# A nanobody against a Rhodobacterales gene transfer agent protein

The target was a gene transfer agent protein from Rhodobacterales.

Target sequence: MAEAQVINWTCGEHAFRLRIGEAEALDDLTPQGIADFRFRCRQGIERGSLGFSPVRVREVIDCIRLGLIGGGMEGDAARALALRAMEEADFAELVKICYGIVTGFFSGKDHDQPEKPVAAEMTDENG

Starting nanobody: EVQLVESGGGLVQAGGSLRLSCVASGINAGLDFAAWYRQPPGNERDWVATIFAKWKDYADSVKGRFTVSRDNAKNTLYLQMNSLEPEDTATYYCWDYDRDIWGQGTLVTVSS

Numbering is sequential along each chain, not an antibody scheme. All structures and outcomes here are computed predictions, untested by experiment.

The nanobody lay across the target's helices and an N-terminal strand. In CDR2, F52, K54 and W55 reached the strand, while D57 paired with target R38 and R42. Framework Y37 and W47 met the helix carrying target I45. CDR1 and CDR3 converged on target K96, with F33 and Y97 packing against it and D32 and D98 forming salt bridges.

## 1. W55Q+D100T

Binder W55 packed against target Q5, I7, G100, I101 and G104, while binder D100 grazed target G48. Predicted affinity fell sharply, and no reliable pose emerged. Helical glycines leave room for a broad ring, which glutamine probably could not replace, though either substitution may have contributed.

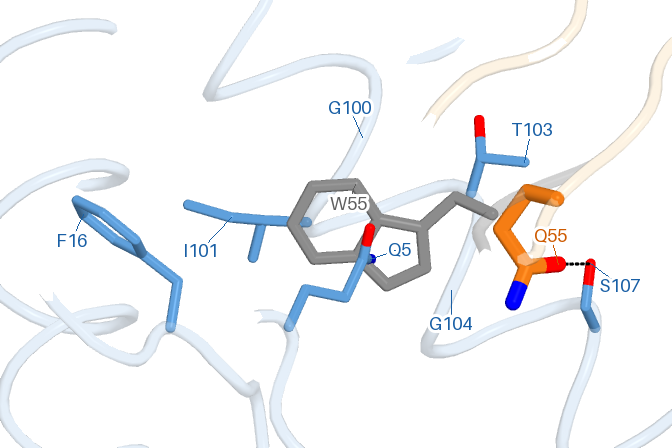
W55Q near target Q5, G100, I101 and G104, with the old side chain gray, the new one orange and target residues blue. Only one of the repeated predictions is pictured each time, with dashes for its possible hydrogen bonds; a bond that most other predictions lack is treated as absent in the text.

## 2. F52L+D57G

Binder F52 rested on target I7, K96 and I97; D57 bridged the target arginines and hydrogen-bonded to target Y99. This design had far lower predicted affinity and could not be placed confidently. Glycine cannot form those salt bridges, and leucine offers less packing surface, so both were plausible causes.

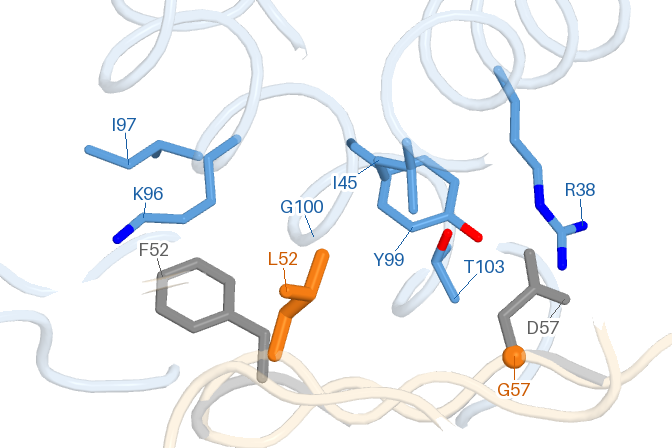
F52L+D57G laid onto the earlier pose, near target R38, K96, I97 and Y99.

## 3. W55T+K56D

Binder W55 spanned strand and helix, whereas K56 only brushed target T103 and S107. Predicted affinity was much lower, with no dependable binding mode. Threonine is probably too short to span that gap, although the neighboring charge reversal complicated the reading.

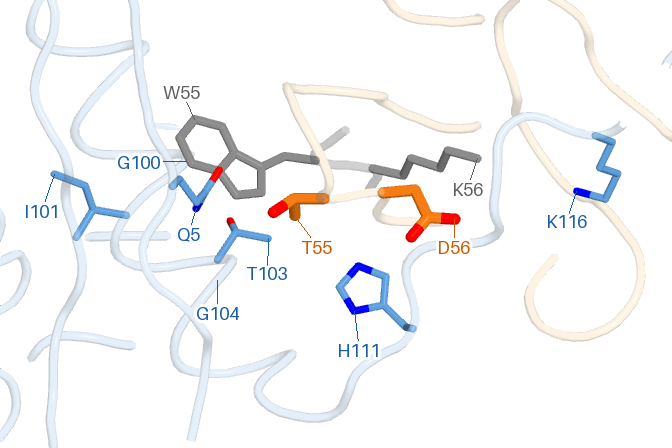
W55T+K56D near target Q5, G100, T103 and G104.

## 4. F52E+W55Y

Both CDR2 aromatics had leaned on target I7. Replacing them lowered predicted affinity greatly and left the pose uncertain. Tyrosine kept a ring at 55, but glutamate brought charge to a largely nonpolar patch, which may have outweighed any attraction to target K96.

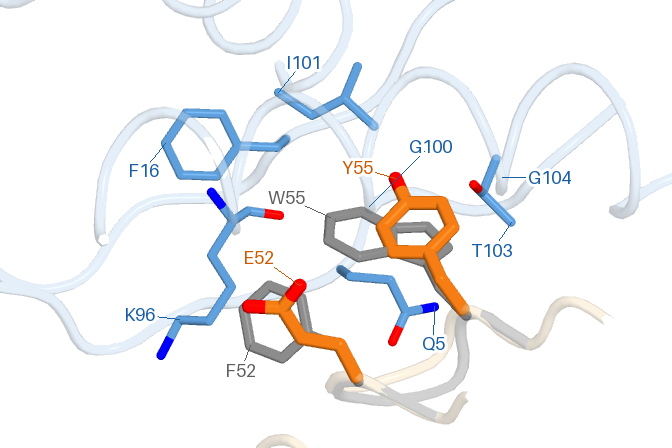
F52E+W55Y laid onto the earlier pose, near target Q5, K96, G100 and G104.

## 5. G30S+A53Y

Binder G30 had no steady contact, and A53 only skimmed target Q5 and I7. Predicted affinity rose, making this the best design so far. Y53 packed on both strand residues and hydrogen-bonded to the backbone of target N8, while binder W47 lost touch with target E46. Since S30 made no steady contact either, fuller coverage of the strand seemed the likelier explanation.

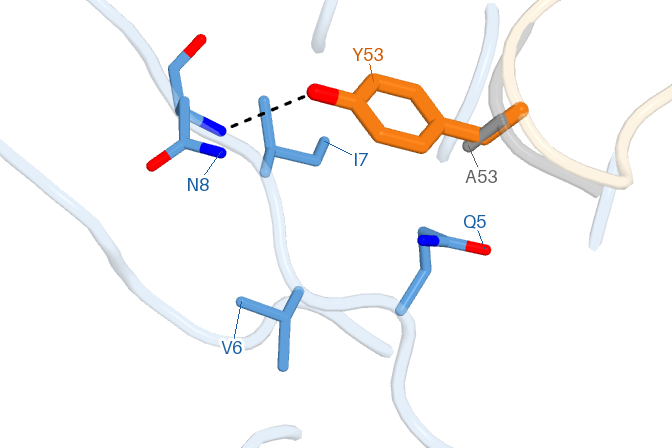
A53Y beside target Q5, V6, I7 and N8.

## 6. K54H+W55D

In design 5, binder K54 formed a salt bridge with target E3, and W55 still covered the glycine-bearing helix face. The pair gave far lower predicted affinity and no trustworthy pose. Histidine is mostly neutral, and aspartate would be costly to bury where the indole had been; either could have hurt.

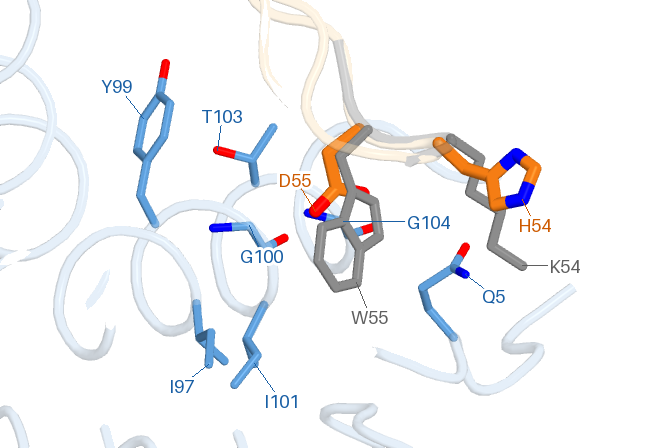
K54H+W55D laid onto the earlier pose, near target Q5, G100, I101 and G104.

## 7. F52W+K56V

Binder F52 now packed only on target K96, and K56 lay at the margin by target T103 and S107. Predicted affinity was higher, and this became the best design so far. W52 reached target I7, K96, I97 and G100, V56 just grazed T103, and binder W47 gained packing on target I45 and E46. The larger ring probably filled the space between strand and helix better, though it was not tested alone.

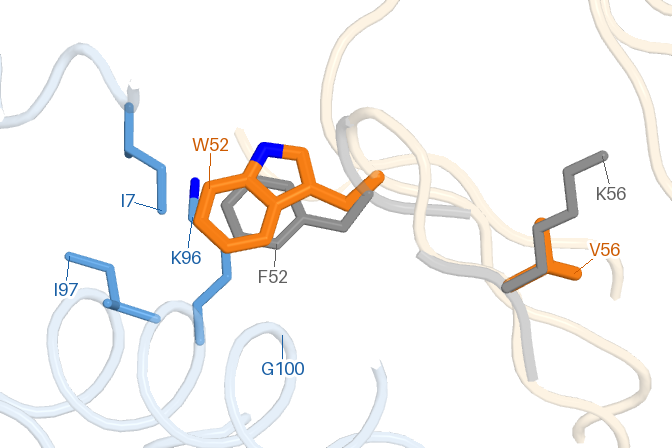
F52W+K56V with target I7, K96, I97 and G100.

## 8. Y53I+K54S

Binder Y53 lay on target Q5 and I7, while K54 no longer held a steady contact. Predicted affinity dropped steeply, and the complex had no convincing arrangement. Branched isoleucine may fit the strand poorly, but alanine had been tolerated there, so losing the ring was an incomplete explanation.

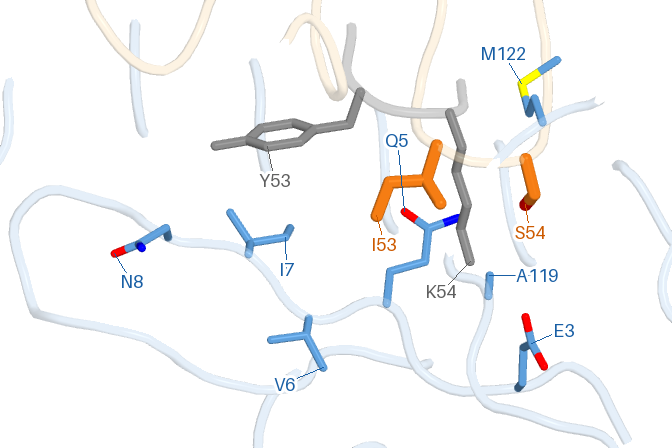
Y53I+K54S near target E3, Q5, I7 and N8.

## 9. F33Y+Y58R

Binder F33 nestled against target I45, K96 and Y99, and Y58 lightly touched target R42. The result was lower predicted affinity. The pose shifted, Y33 kept I45 and K96 but lost Y99, and R58 found no steady partner. The hydroxyl may have crowded the site, or the added positive charge may have been unwelcome near the target arginines.

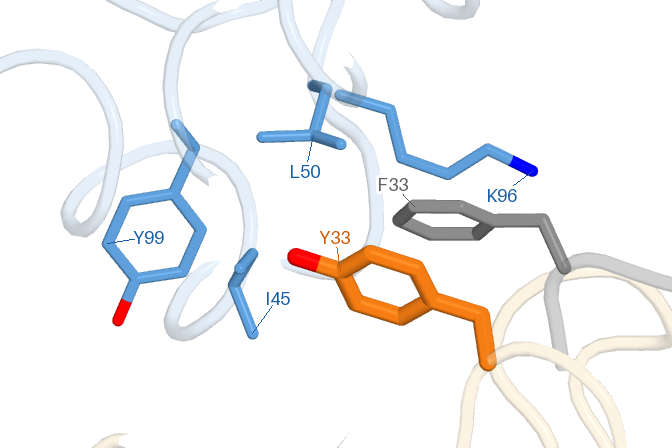
F33Y among target I45, L50, K96 and Y99.

## 10. Y53A+Y97D

Binder Y53 covered the strand, and Y97 packed on target L50 and K96. Predicted affinity came out far lower, without a credible pose. Alanine at 53 had worked in the starting model, so suspicion fell on D97, which could offer the lysine a charge but the leucine little packing.

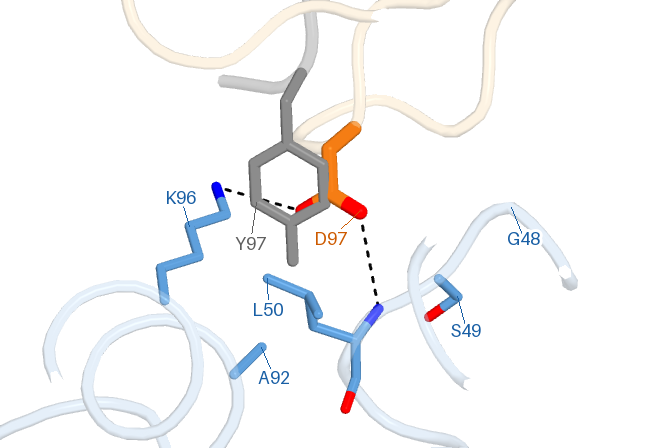
Y97D near target G48, S49, L50 and K96.

## 11. F33L+W95F

Binder F33 contacted target I45, K96 and Y99, and W95 rested on target G48. Predicted affinity was essentially unchanged, so design 7 was kept. In a shifted pose, L33 retained only K96 and F95 stayed on G48. Binder Y97 traded its packing for a hydrogen bond to the target I45 backbone, binder T50 packed on I45, and binder D32 bridged to K96. These gains apparently offset the losses.

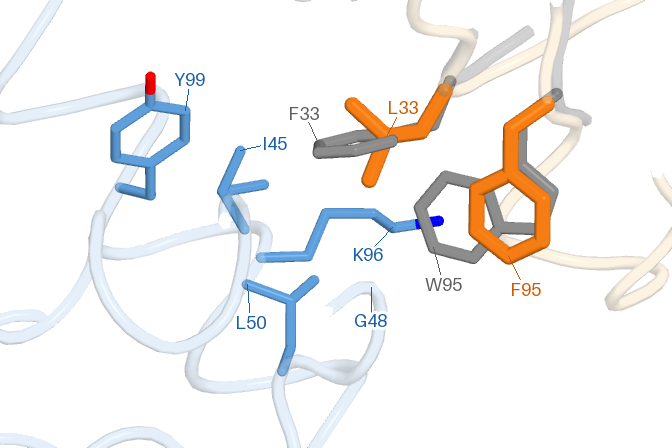
F33L+W95F near target I45, G48, K96 and Y99.

## 12. W52F+Y97D

Binder W52 sat between strand and helix, and Y97 lay over target L50 and K96. A large fall in predicted affinity followed, with the pose unresolved. Phenylalanine at 52 had supported earlier poses, so D97, shared with design 10, was again the stronger suspect.

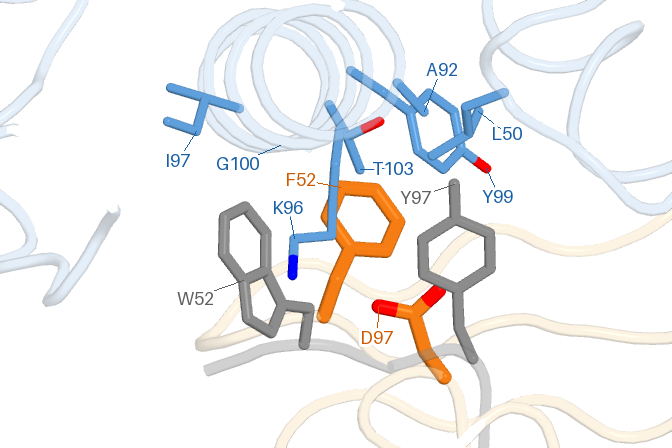
W52F+Y97D laid onto the earlier pose, near target L50, K96, I97 and G100.

## 13. F33I+T50H

Binder F33 packed on target I45 and Y99, as well as K96, while T50 only skirted the first two. Predicted affinity was much lower, and no placement was reliable. Leucine had been accommodated at 33, so isoleucine's branching or crowding by histidine seemed likelier than loss of the ring alone.

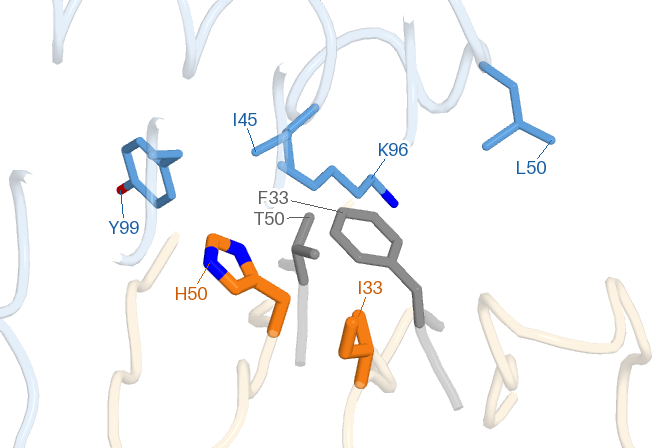
F33I+T50H near target I45, L50, K96 and Y99.

## 14. D57Y+Y97W

Binder D57 engaged target R38, R42 and Y99, and Y97 met target L50 and K96. With these larger aromatics, predicted affinity sank a long way and the pose became doubtful. Removing the acid beside the arginines was a plausible cause, though W97 may also have been too bulky.

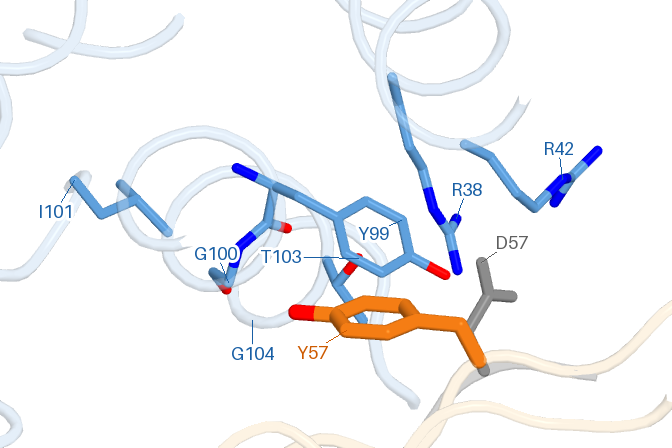
D57Y laid onto the earlier pose, near target R38, R42 and Y99.

## 15. K54F+D57E

Binder K54 lacked a steady partner, whereas D57 held its salt bridges and hydrogen bond. This design showed far lower predicted affinity and no well-defined pose. Glutamate preserved the charge, so its extra length may have spoiled the geometry, unless F54 disturbed the loop.

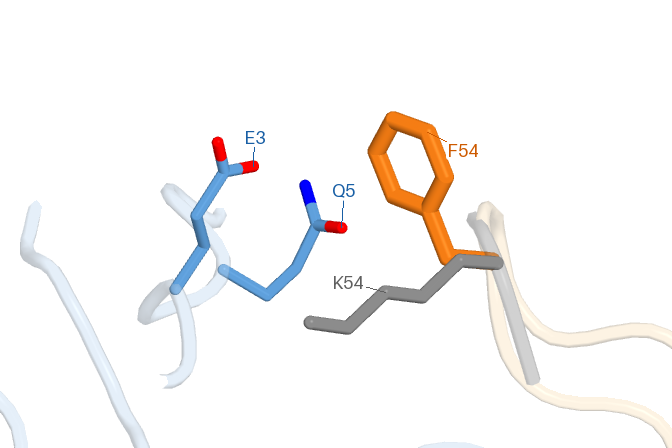
K54F laid onto the earlier pose, near target E3 and Q5.

## 16. A34V+D98E

Binder A34 made no steady target contact, and D98 paired with target K96. Predicted affinity increased over design 7, and both substitutions were kept. E98 maintained the salt bridge, while V34 stayed off the target. Binder K54 and Y97 gained packing on target Q5 and S49, respectively, and binder W47 lost target I45. A small adjustment in fit was possible, but the contacts did not clearly explain the gain.

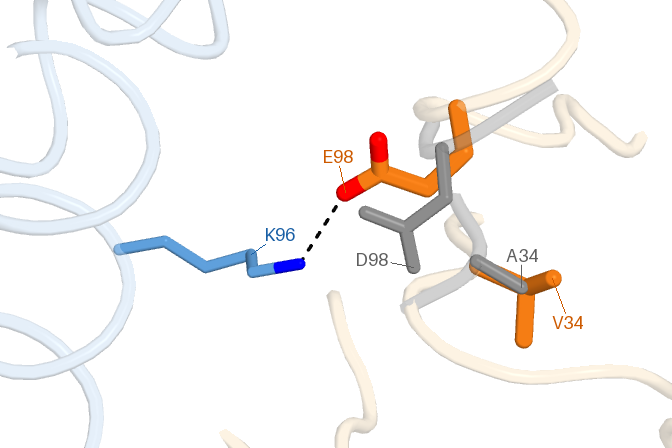
D98E+A34V, with target K96.

## The best design overall

Design 16 was the best, carrying G30S+A34V+F52W+A53Y+K56V+D98E. Its predicted affinity was far higher than that of the starting nanobody, although confidence in the modelled interface was only moderate.

Final sequence: EVQLVESGGGLVQAGGSLRLSCVASGINASLDFVAWYRQPPGNERDWVATIWYKWVDYADSVKGRFTVSRDNAKNTLYLQMNSLEPEDTATYYCWDYERDIWGQGTLVTVSS

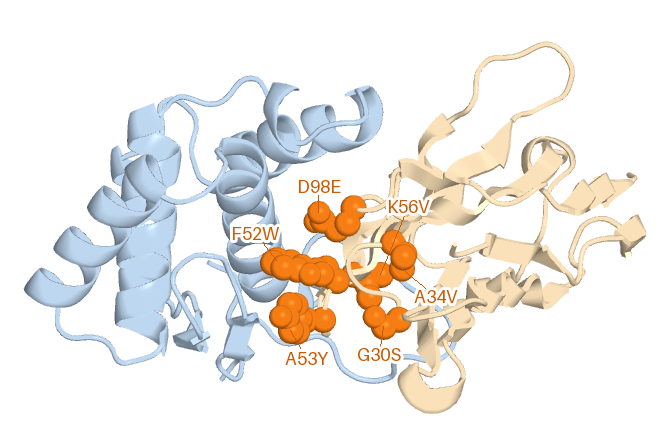
The final complex, with the target pale blue, the binder pale orange and side chains that differ from the start as orange spheres.

## What this target wants

The predictions favored large aromatics in CDR2: W52 against target I7, K96 and I97, Y53 along the strand, and W55 over target G100 and G104. They favored aspartate at binder 57, facing target R38, R42 and Y99. Around target K96, the preferred arrangement combined acids at binder 32 and 98 with packing from F33 and Y97, although L33 with F95 did about as well. Binder Y37 and W47 supported the target I45 helix, and an aromatic at 95 covered target G48.

Every design that replaced binder K54, W55, D57 or Y97 had much lower predicted affinity, though K54's contacts came and went. Substitutions were always paired, so individual blame remains an inference. With that caution, the predictions argue against small or polar residues at 55, acids at 52 or 97, and even conservative changes at 57.